The target was excinuclease ABC subunit C from Bacteroidota, possibly a single domain of it.

Target sequence: MKFYFYILFSKNLDTYYLGHTGETLEERLRKHNSNHKGFTAKAKDWKIAYFETFPSKSQAYQREVEVKKIKSRKYIETLISSYR

Starting minibinder sequence: NKEELFEIQKEKIEKFIEENGKLSEEEVLDILADIKDEYEDYDEEFIDEIFIKLYDLVMKKIKNQ

Here is the predicted structure of the unmutated complex.
Amino acid sequence: MKFYFYILFSKNLDTYYLGHTGETLEERLRKHNSNHKGFTAKAKDWKIAYFETFPSKSQAYQREVEVKKIKSRKYIETLISSYR
Amino acid sequence: NKEELFEIQKEKIEKFIEENGKLSEEEVLDILADIKDEYEDYDEEFIDEIFIKLYDLVMKKIKNQ
Repeated sequence: MKFYFYILFSKNLDTYYLGHTGETLEERLRKHNSNHKGFTAKAKDWKIAYFETFPSKSQAYQREVEVKKIKSRKYIETLISSYR
Repeated sequence: NKEELFEIQKEKIEKFIEENGKLSEEEVLDILADIKDEYEDYDEEFIDEIFIKLYDLVMKKIKNQ
């Protein structure tokens, strides 16, 4: 079973969205781009910019919190540039 | 408001921990993640501030068990 920490980018908003999921990333992205409520409803051009895979939901969430605490767009962009 | 939501969720998670005895770090984090998922429709900056504080409080509490 796979869980993900992920970062989405919207060019229209010029901003990132961070989350975790136990769904496939494609399924999660589709929901964000079709959502009419919440933060991601502000745009329809979300793309997966970065992800990490974890064996548990708690590990993926812990990673999400860790990255969010840094509060640095530059750090997020450093993660994205390290993407394989 | 942020303070009210924080206190409501803090009380819920603290009560859950108390009622269920010793919970592992993984179990508590799963609960926090599930609660946070309910707020996916809220403003992210508002929600992040609340749940980062809850995360820190809960993790400190588990370490002290």

All structures and outcomes described here were predicted by computation, and none was measured.

Step 1, L29I+K36H, came out ahead of the starting design in the prediction. Both positions lay in the binder's second helix. I29 rested against target S58 and Q62, as the leucine had. K36 had touched target Y61 and formed a salt bridge with target E64, but its positive charge also sat near target K68. Histidine gave up both charge interactions and hydrogen-bonded to Y61 while still lying against it. Elsewhere, binder D37 gained a hydrogen bond to target H20, and binder D30 lost one to the backbone of target S58. A mostly neutral ring may have suited this patch of mixed charge better than lysine, although the step did not separate the two mutations. Both were carried forward.

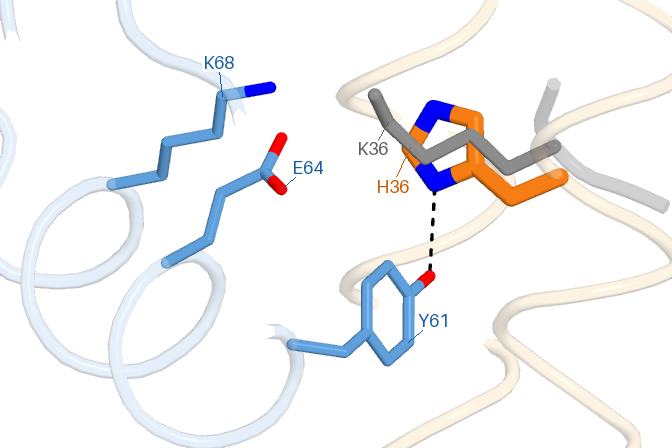
K36H beside target Y61, E64 and K68, with the old side chain in gray, the new one in orange and the target's residues in blue. The close-ups each come from a single predicted structure, whose polar contacts are dashed; the text goes by what most predictions agree on, which may be fewer bonds.

In step 2, E7K left computed binding about level with the best design so far. Neither side chain at this position in the first helix made lasting contact with the target. The hydrogen bond from binder D30 to the backbone of target S58 reappeared without evident benefit, and the mutation was not kept.

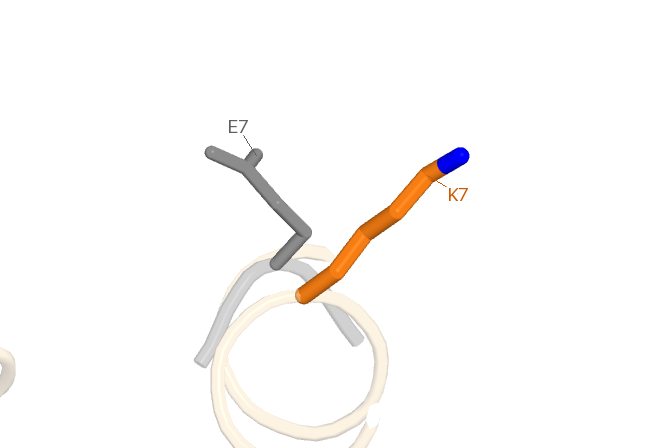
E7K, with no target residue near enough to be drawn.

Step 3, I31V, was predicted to be harmless but no help. Position 31 belonged to the second helix, which supplied much of the interface, yet neither isoleucine nor the smaller valine engaged the target steadily. I31 stayed.

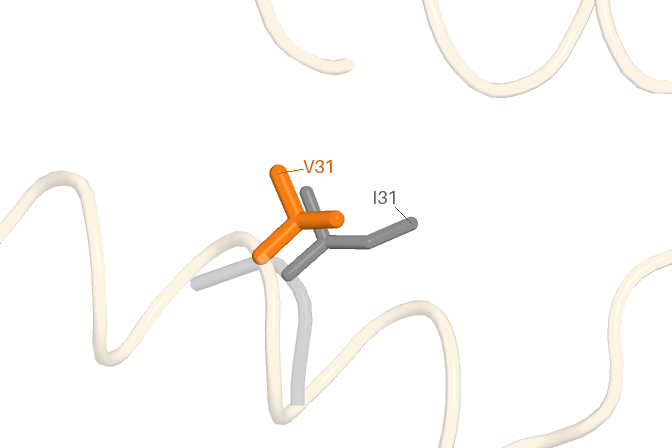
I31V, with no target residue in drawing range.

With D37Q in step 4, the prediction was essentially unchanged. The aspartate, in the second helix, had made a hydrogen bond with target H20 and a salt bridge with target K57. Neutral glutamine lost the salt bridge but leaned on H20 and hydrogen-bonded to its backbone, while binder D30 regained its bond to target S58. These contacts may have offset the missing charge pair. D37 was retained.

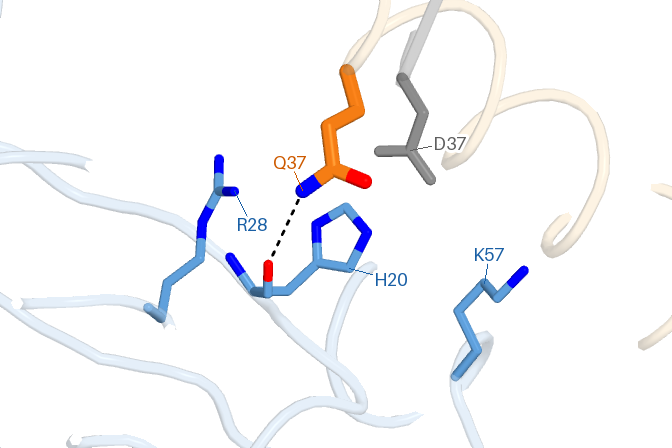
D37Q with target H20, R28 and K57.

Step 5 introduced I8K+Q9E, and computed binding went up. Both positions lay in the first helix and had no stable contact with the target before or after, so the contacts did not explain the gain, and neither mutation could be credited alone. The pair became part of the best design so far.

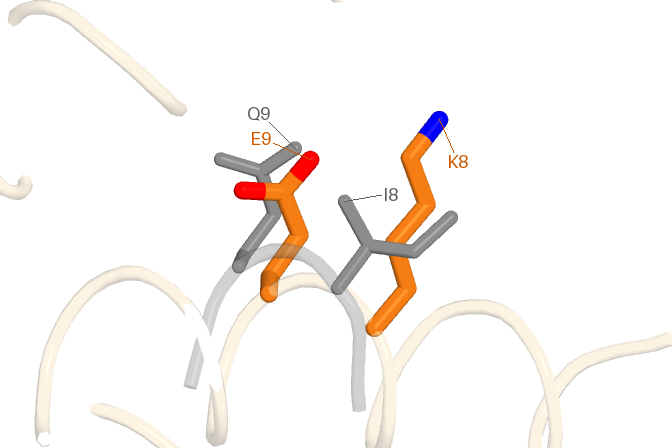
I8K+Q9E, with no target residue close enough to appear.

Step 6, E40Y, came out behind in the prediction. In the loop between the binder's second and third helices, E40 had formed a salt bridge with target R28. Tyrosine instead lay against target K37 and G38, and its backbone hydrogen-bonded to that of target F39. Binder D30 picked up a contact with target K57, but binder D37 lost its links to target H20 and K57. The new packing apparently could not repay the lost polar interactions, and E40 remained.

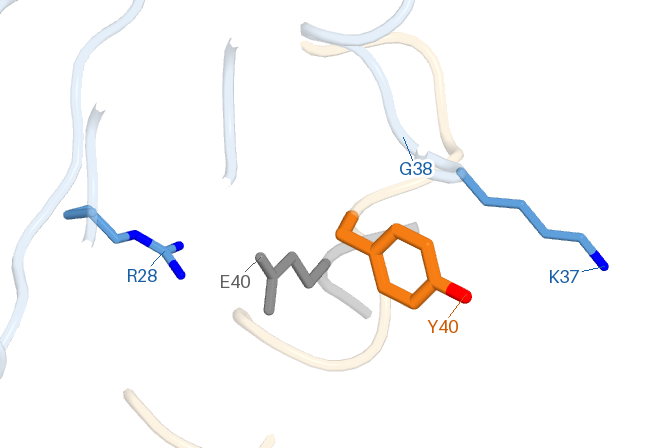
E40Y with target R28, K37 and G38.

E38K, in step 7, was predicted to be helpful. Neither residue at this position in the second helix held a steady contact with the target, so no direct interaction accounted for the result. Reversing a charge in an acidic stretch of the binder might have eased repulsion within the binder itself, but that was conjecture. K38 was carried forward.

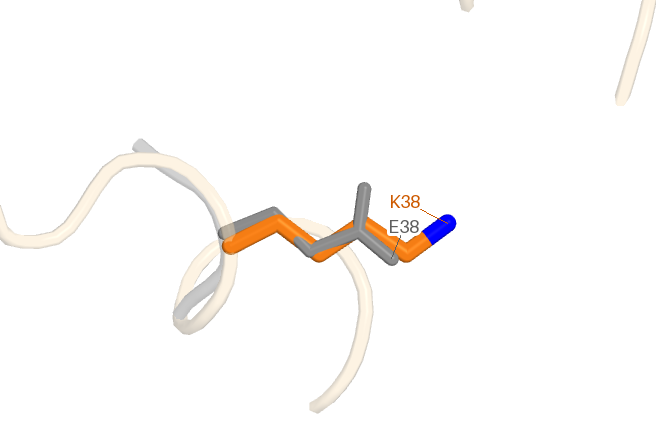
E38K, with no target residue near enough to be shown.

Step 8 combined E44Y+Y55R in the third helix, and computed binding went down sharply. E44 had lain against target Y17 and F39 and paired with the charge of target K68. Tyrosine touched those same residues and hydrogen-bonded to the backbone of target L18, but could not form the salt bridge. At binder position 55, arginine preserved the hydrogen bond to target Q62 and the contact with target V65, while bringing a positive charge close to target K69. Repulsion there was a plausible cause, as was the added bulk at position 44, but their shares could not be separated. Both mutations were discarded.

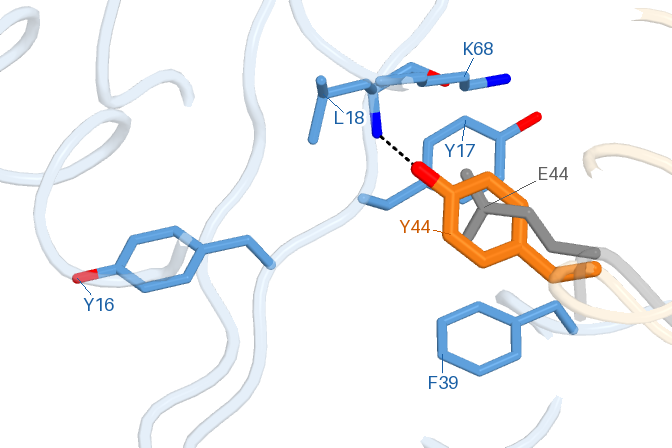
E44Y among target Y16, Y17, L18, F39 and K68.

In step 9, D37N+E44D came out roughly even with the best design so far in the prediction. N37 kept the hydrogen bond to target H20 without the salt bridge to target K57. The shorter D44 still met target Y17 and F39 but no longer paired with target K68. Losing these salt bridges at no clear cost suggested that neither was essential, in agreement with step 4 for position 37. The pair was not adopted.

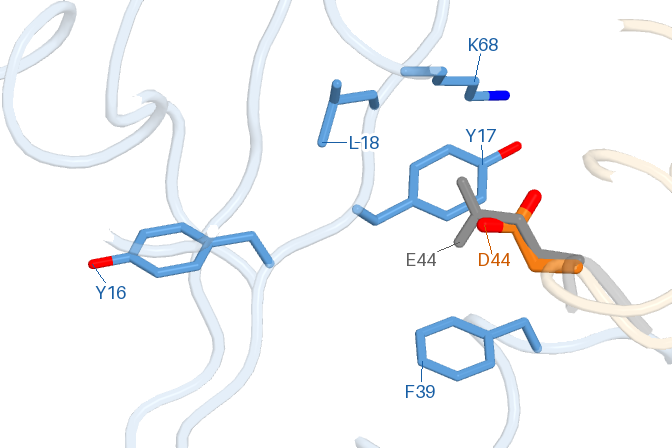
E44D among target Y16, Y17, L18, F39 and K68.

Step 10, H36K+K38E, fell far behind in the prediction. It restored two starting residues. K36 recovered the salt bridge with target E64, but lost the histidine's hydrogen bond to target Y61 and again approached the positive charge of target K68. Binder D37 lost its bond to target H20, binder D41 lost contact with target K37, and binder D48 now sat near the like-charged target E64. Position 38 still had no steady partner on the target. The outcome agreed with steps 1 and 7 without showing how much each reversal cost, and H36 and K38 were retained.

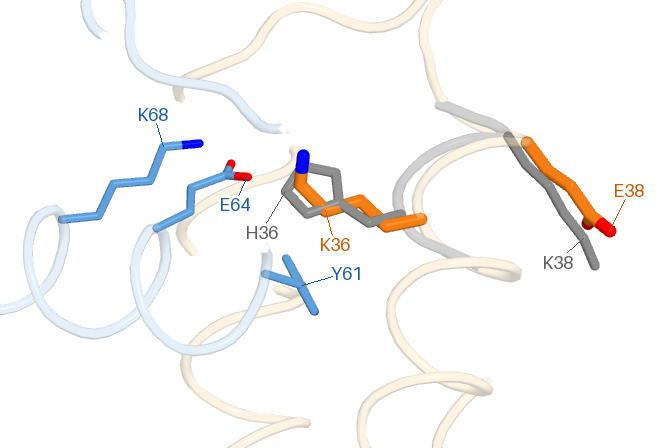
H36K+K38E with target Y61, E64 and K68.

Step 11, E26K+H36K, was predicted to be harmful. Position 26, in the second helix, only grazed target S56 and S58 with either side chain. K36 behaved as before, exchanging the hydrogen bond to target Y61 for a salt bridge with target E64 and an unfavorable approach to target K68. Once more, binder D37 lost its bond to target H20 and binder D48 lay near target E64. Lysine at position 36 had now been on the losing side in steps 1, 10 and 11, which pointed to a preference for histidine, although another mutation accompanied it each time. The best design so far stood.

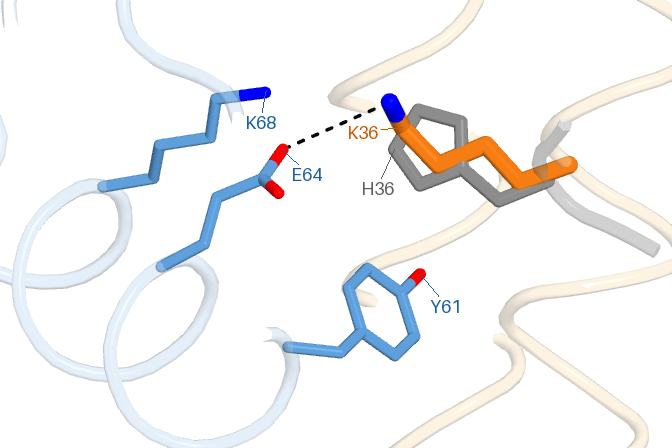
H36K beside target Y61, E64 and K68.

With L32Y in step 12, computed binding dropped steeply. L32, in the second helix, had only brushed target Y61, and with tyrosine there the binder could not be placed reliably on the target. There were thus no new contacts to interpret. The larger ring may have disturbed the packing of the binder's helices or their fit against the target. L32 stayed.

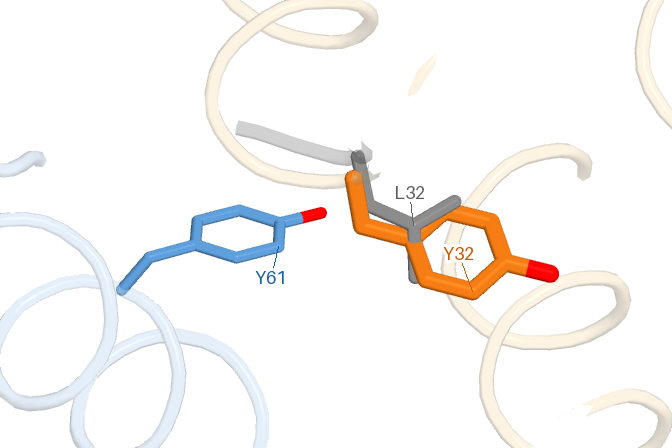
L32Y beside target Y61.

Step 13, E40Q, came out behind in the prediction. Glutamine is close to glutamate in size but carries no charge, and the loop's salt bridge with target R28 gave way to faint contact with target R28 and G38. Together with step 6, this suggested that the negative charge at position 40 mattered, since both a bulky replacement and a conservative one had fared worse. The mutation was dropped.

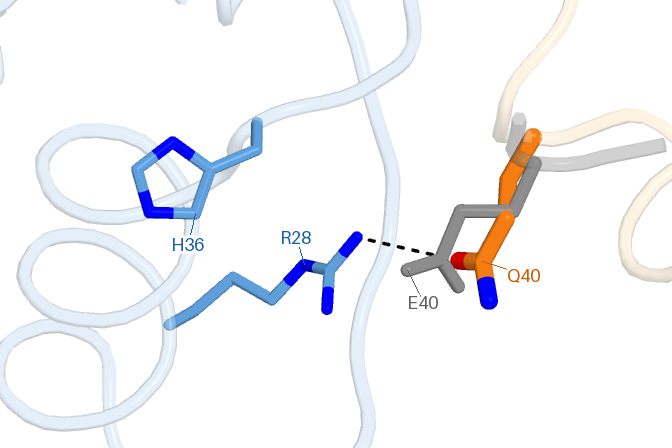
E40Q with the target's R28 and H36.

In step 14, I29V+I52S was predicted to be very harmful. In the best design so far, I29 rested on target S58, Y61 and Q62, whereas the shorter valine reached only S58. I52, in the third helix, had lain against target K68 and K69, and serine kept just a marginal contact with K69. Lysine offers a nonpolar stalk as well as a charged tip, so a hydrophobic side chain can suit such a surface. Both mutations thinned the packing, which probably explained the loss, though neither was tested alone. Both isoleucines were retained.

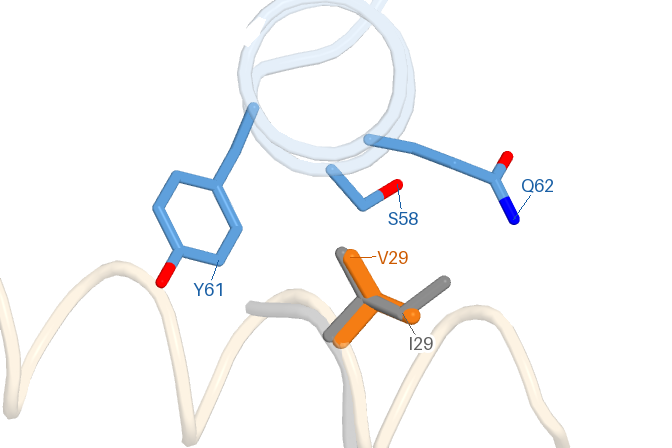
I29V with target S58, Y61 and Q62.

Step 15 brought in D30L+L32W, and computed binding went far down. D30, in the second helix, had been touching target S58 and hydrogen-bonding to its backbone, while L32 made only glancing contact with target Y61. The variant yielded no trustworthy bound arrangement. The resemblance to step 12 cast suspicion on the large aromatic residue at position 32, but this step alone could not assign the blame. The variant was set aside.

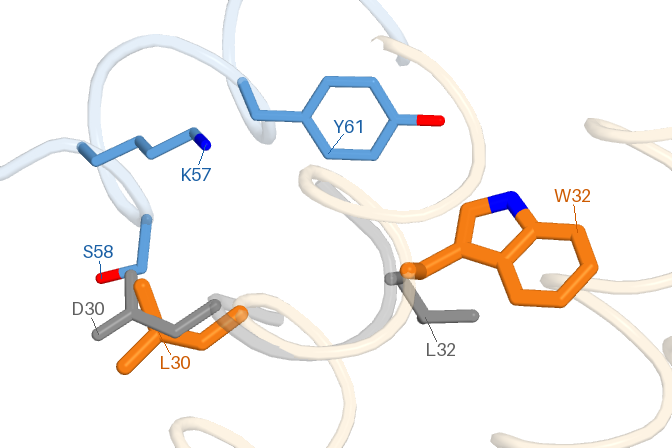
D30L+L32W with target K57, S58 and Y61.

Step 16, D30L+E44S, came out ahead in the prediction. L30 traded the aspartate's contacts with target S58 for packing against target K57, presumably along its nonpolar stalk. S44 gave up the salt bridge with target K68 but stayed against target Y17 and F39, and the neighboring binder residue E45 gained a contact with F39. Either mutation, or both, could have supplied the gain. The result also showed that L30 could be tolerated, strengthening the inference that W32 had caused the trouble in step 15. Both mutations were kept.

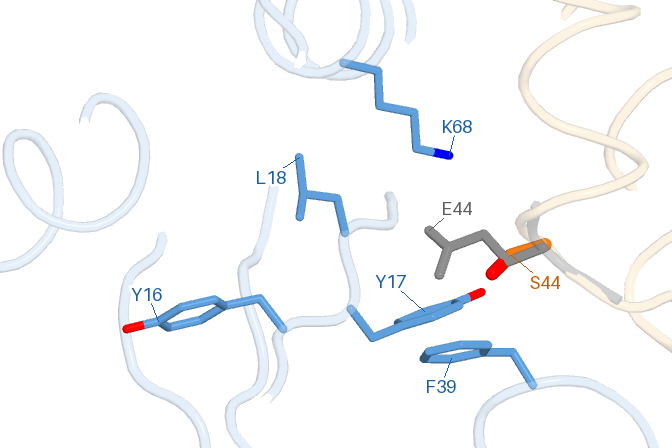
E44S among target Y16, Y17, L18, F39 and K68.

The design from step 16 was the best overall. It carried I8K+Q9E+L29I+D30L+K36H+E38K+E44S, came out far ahead of the starting design in the prediction, and had a confidently modelled interface.

Final sequence: NKEELFEKEKEKIEKFIEENGKLSEEEVILILADIHDKYEDYDSEFIDEIFIKLYDLVMKKIKNQ

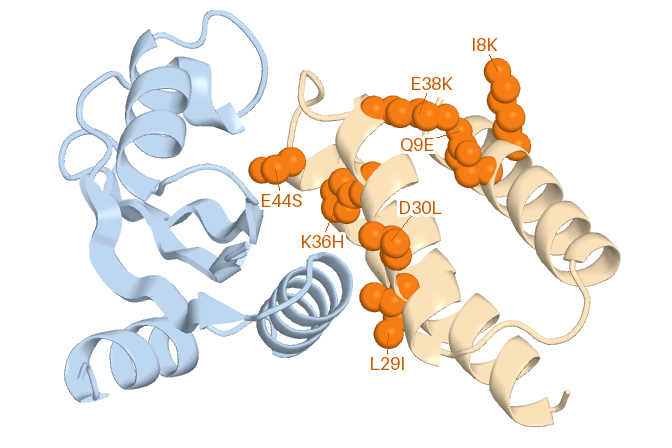
The whole final complex, with the target in pale blue, the binder in pale orange and the side chains that differ from the start as orange spheres.

Taken together, the predictions favored a binder that combined nonpolar packing with acidic side chains facing the target's basic residues. On the second helix, I29, L30 and A33 covered the target patch formed by K57, S58, Y61 and Q62, while D34 paired with target K57. Histidine appeared preferable at position 36, where it both touched and hydrogen-bonded to target Y61. Position 37 accepted aspartate, asparagine or glutamine, each able to bond to target H20. In the binder's loop, the clearest preference was for a negative charge at position 40, opposite target R28, with D41 meeting target K37 and G38 and D43 pairing with target K42.

On the third helix, the predictions accommodated a small or acidic residue at position 44 against target Y17 and F39, with no evident need for a salt bridge. The favored design placed hydrophobic I52 against target K68 and K69, and Y55 against target Q62 and V65. Binder D48, E49 and D56 paired with target K68, K71 and K69, respectively, although these acids were never varied. The predictions disfavored large aromatic residues at position 32 and loss of the charge at position 40. On the weaker evidence of paired mutations, they also argued against lysine at position 36, smaller side chains at positions 29 and 52, and tyrosine at position 44 combined with arginine at position 55.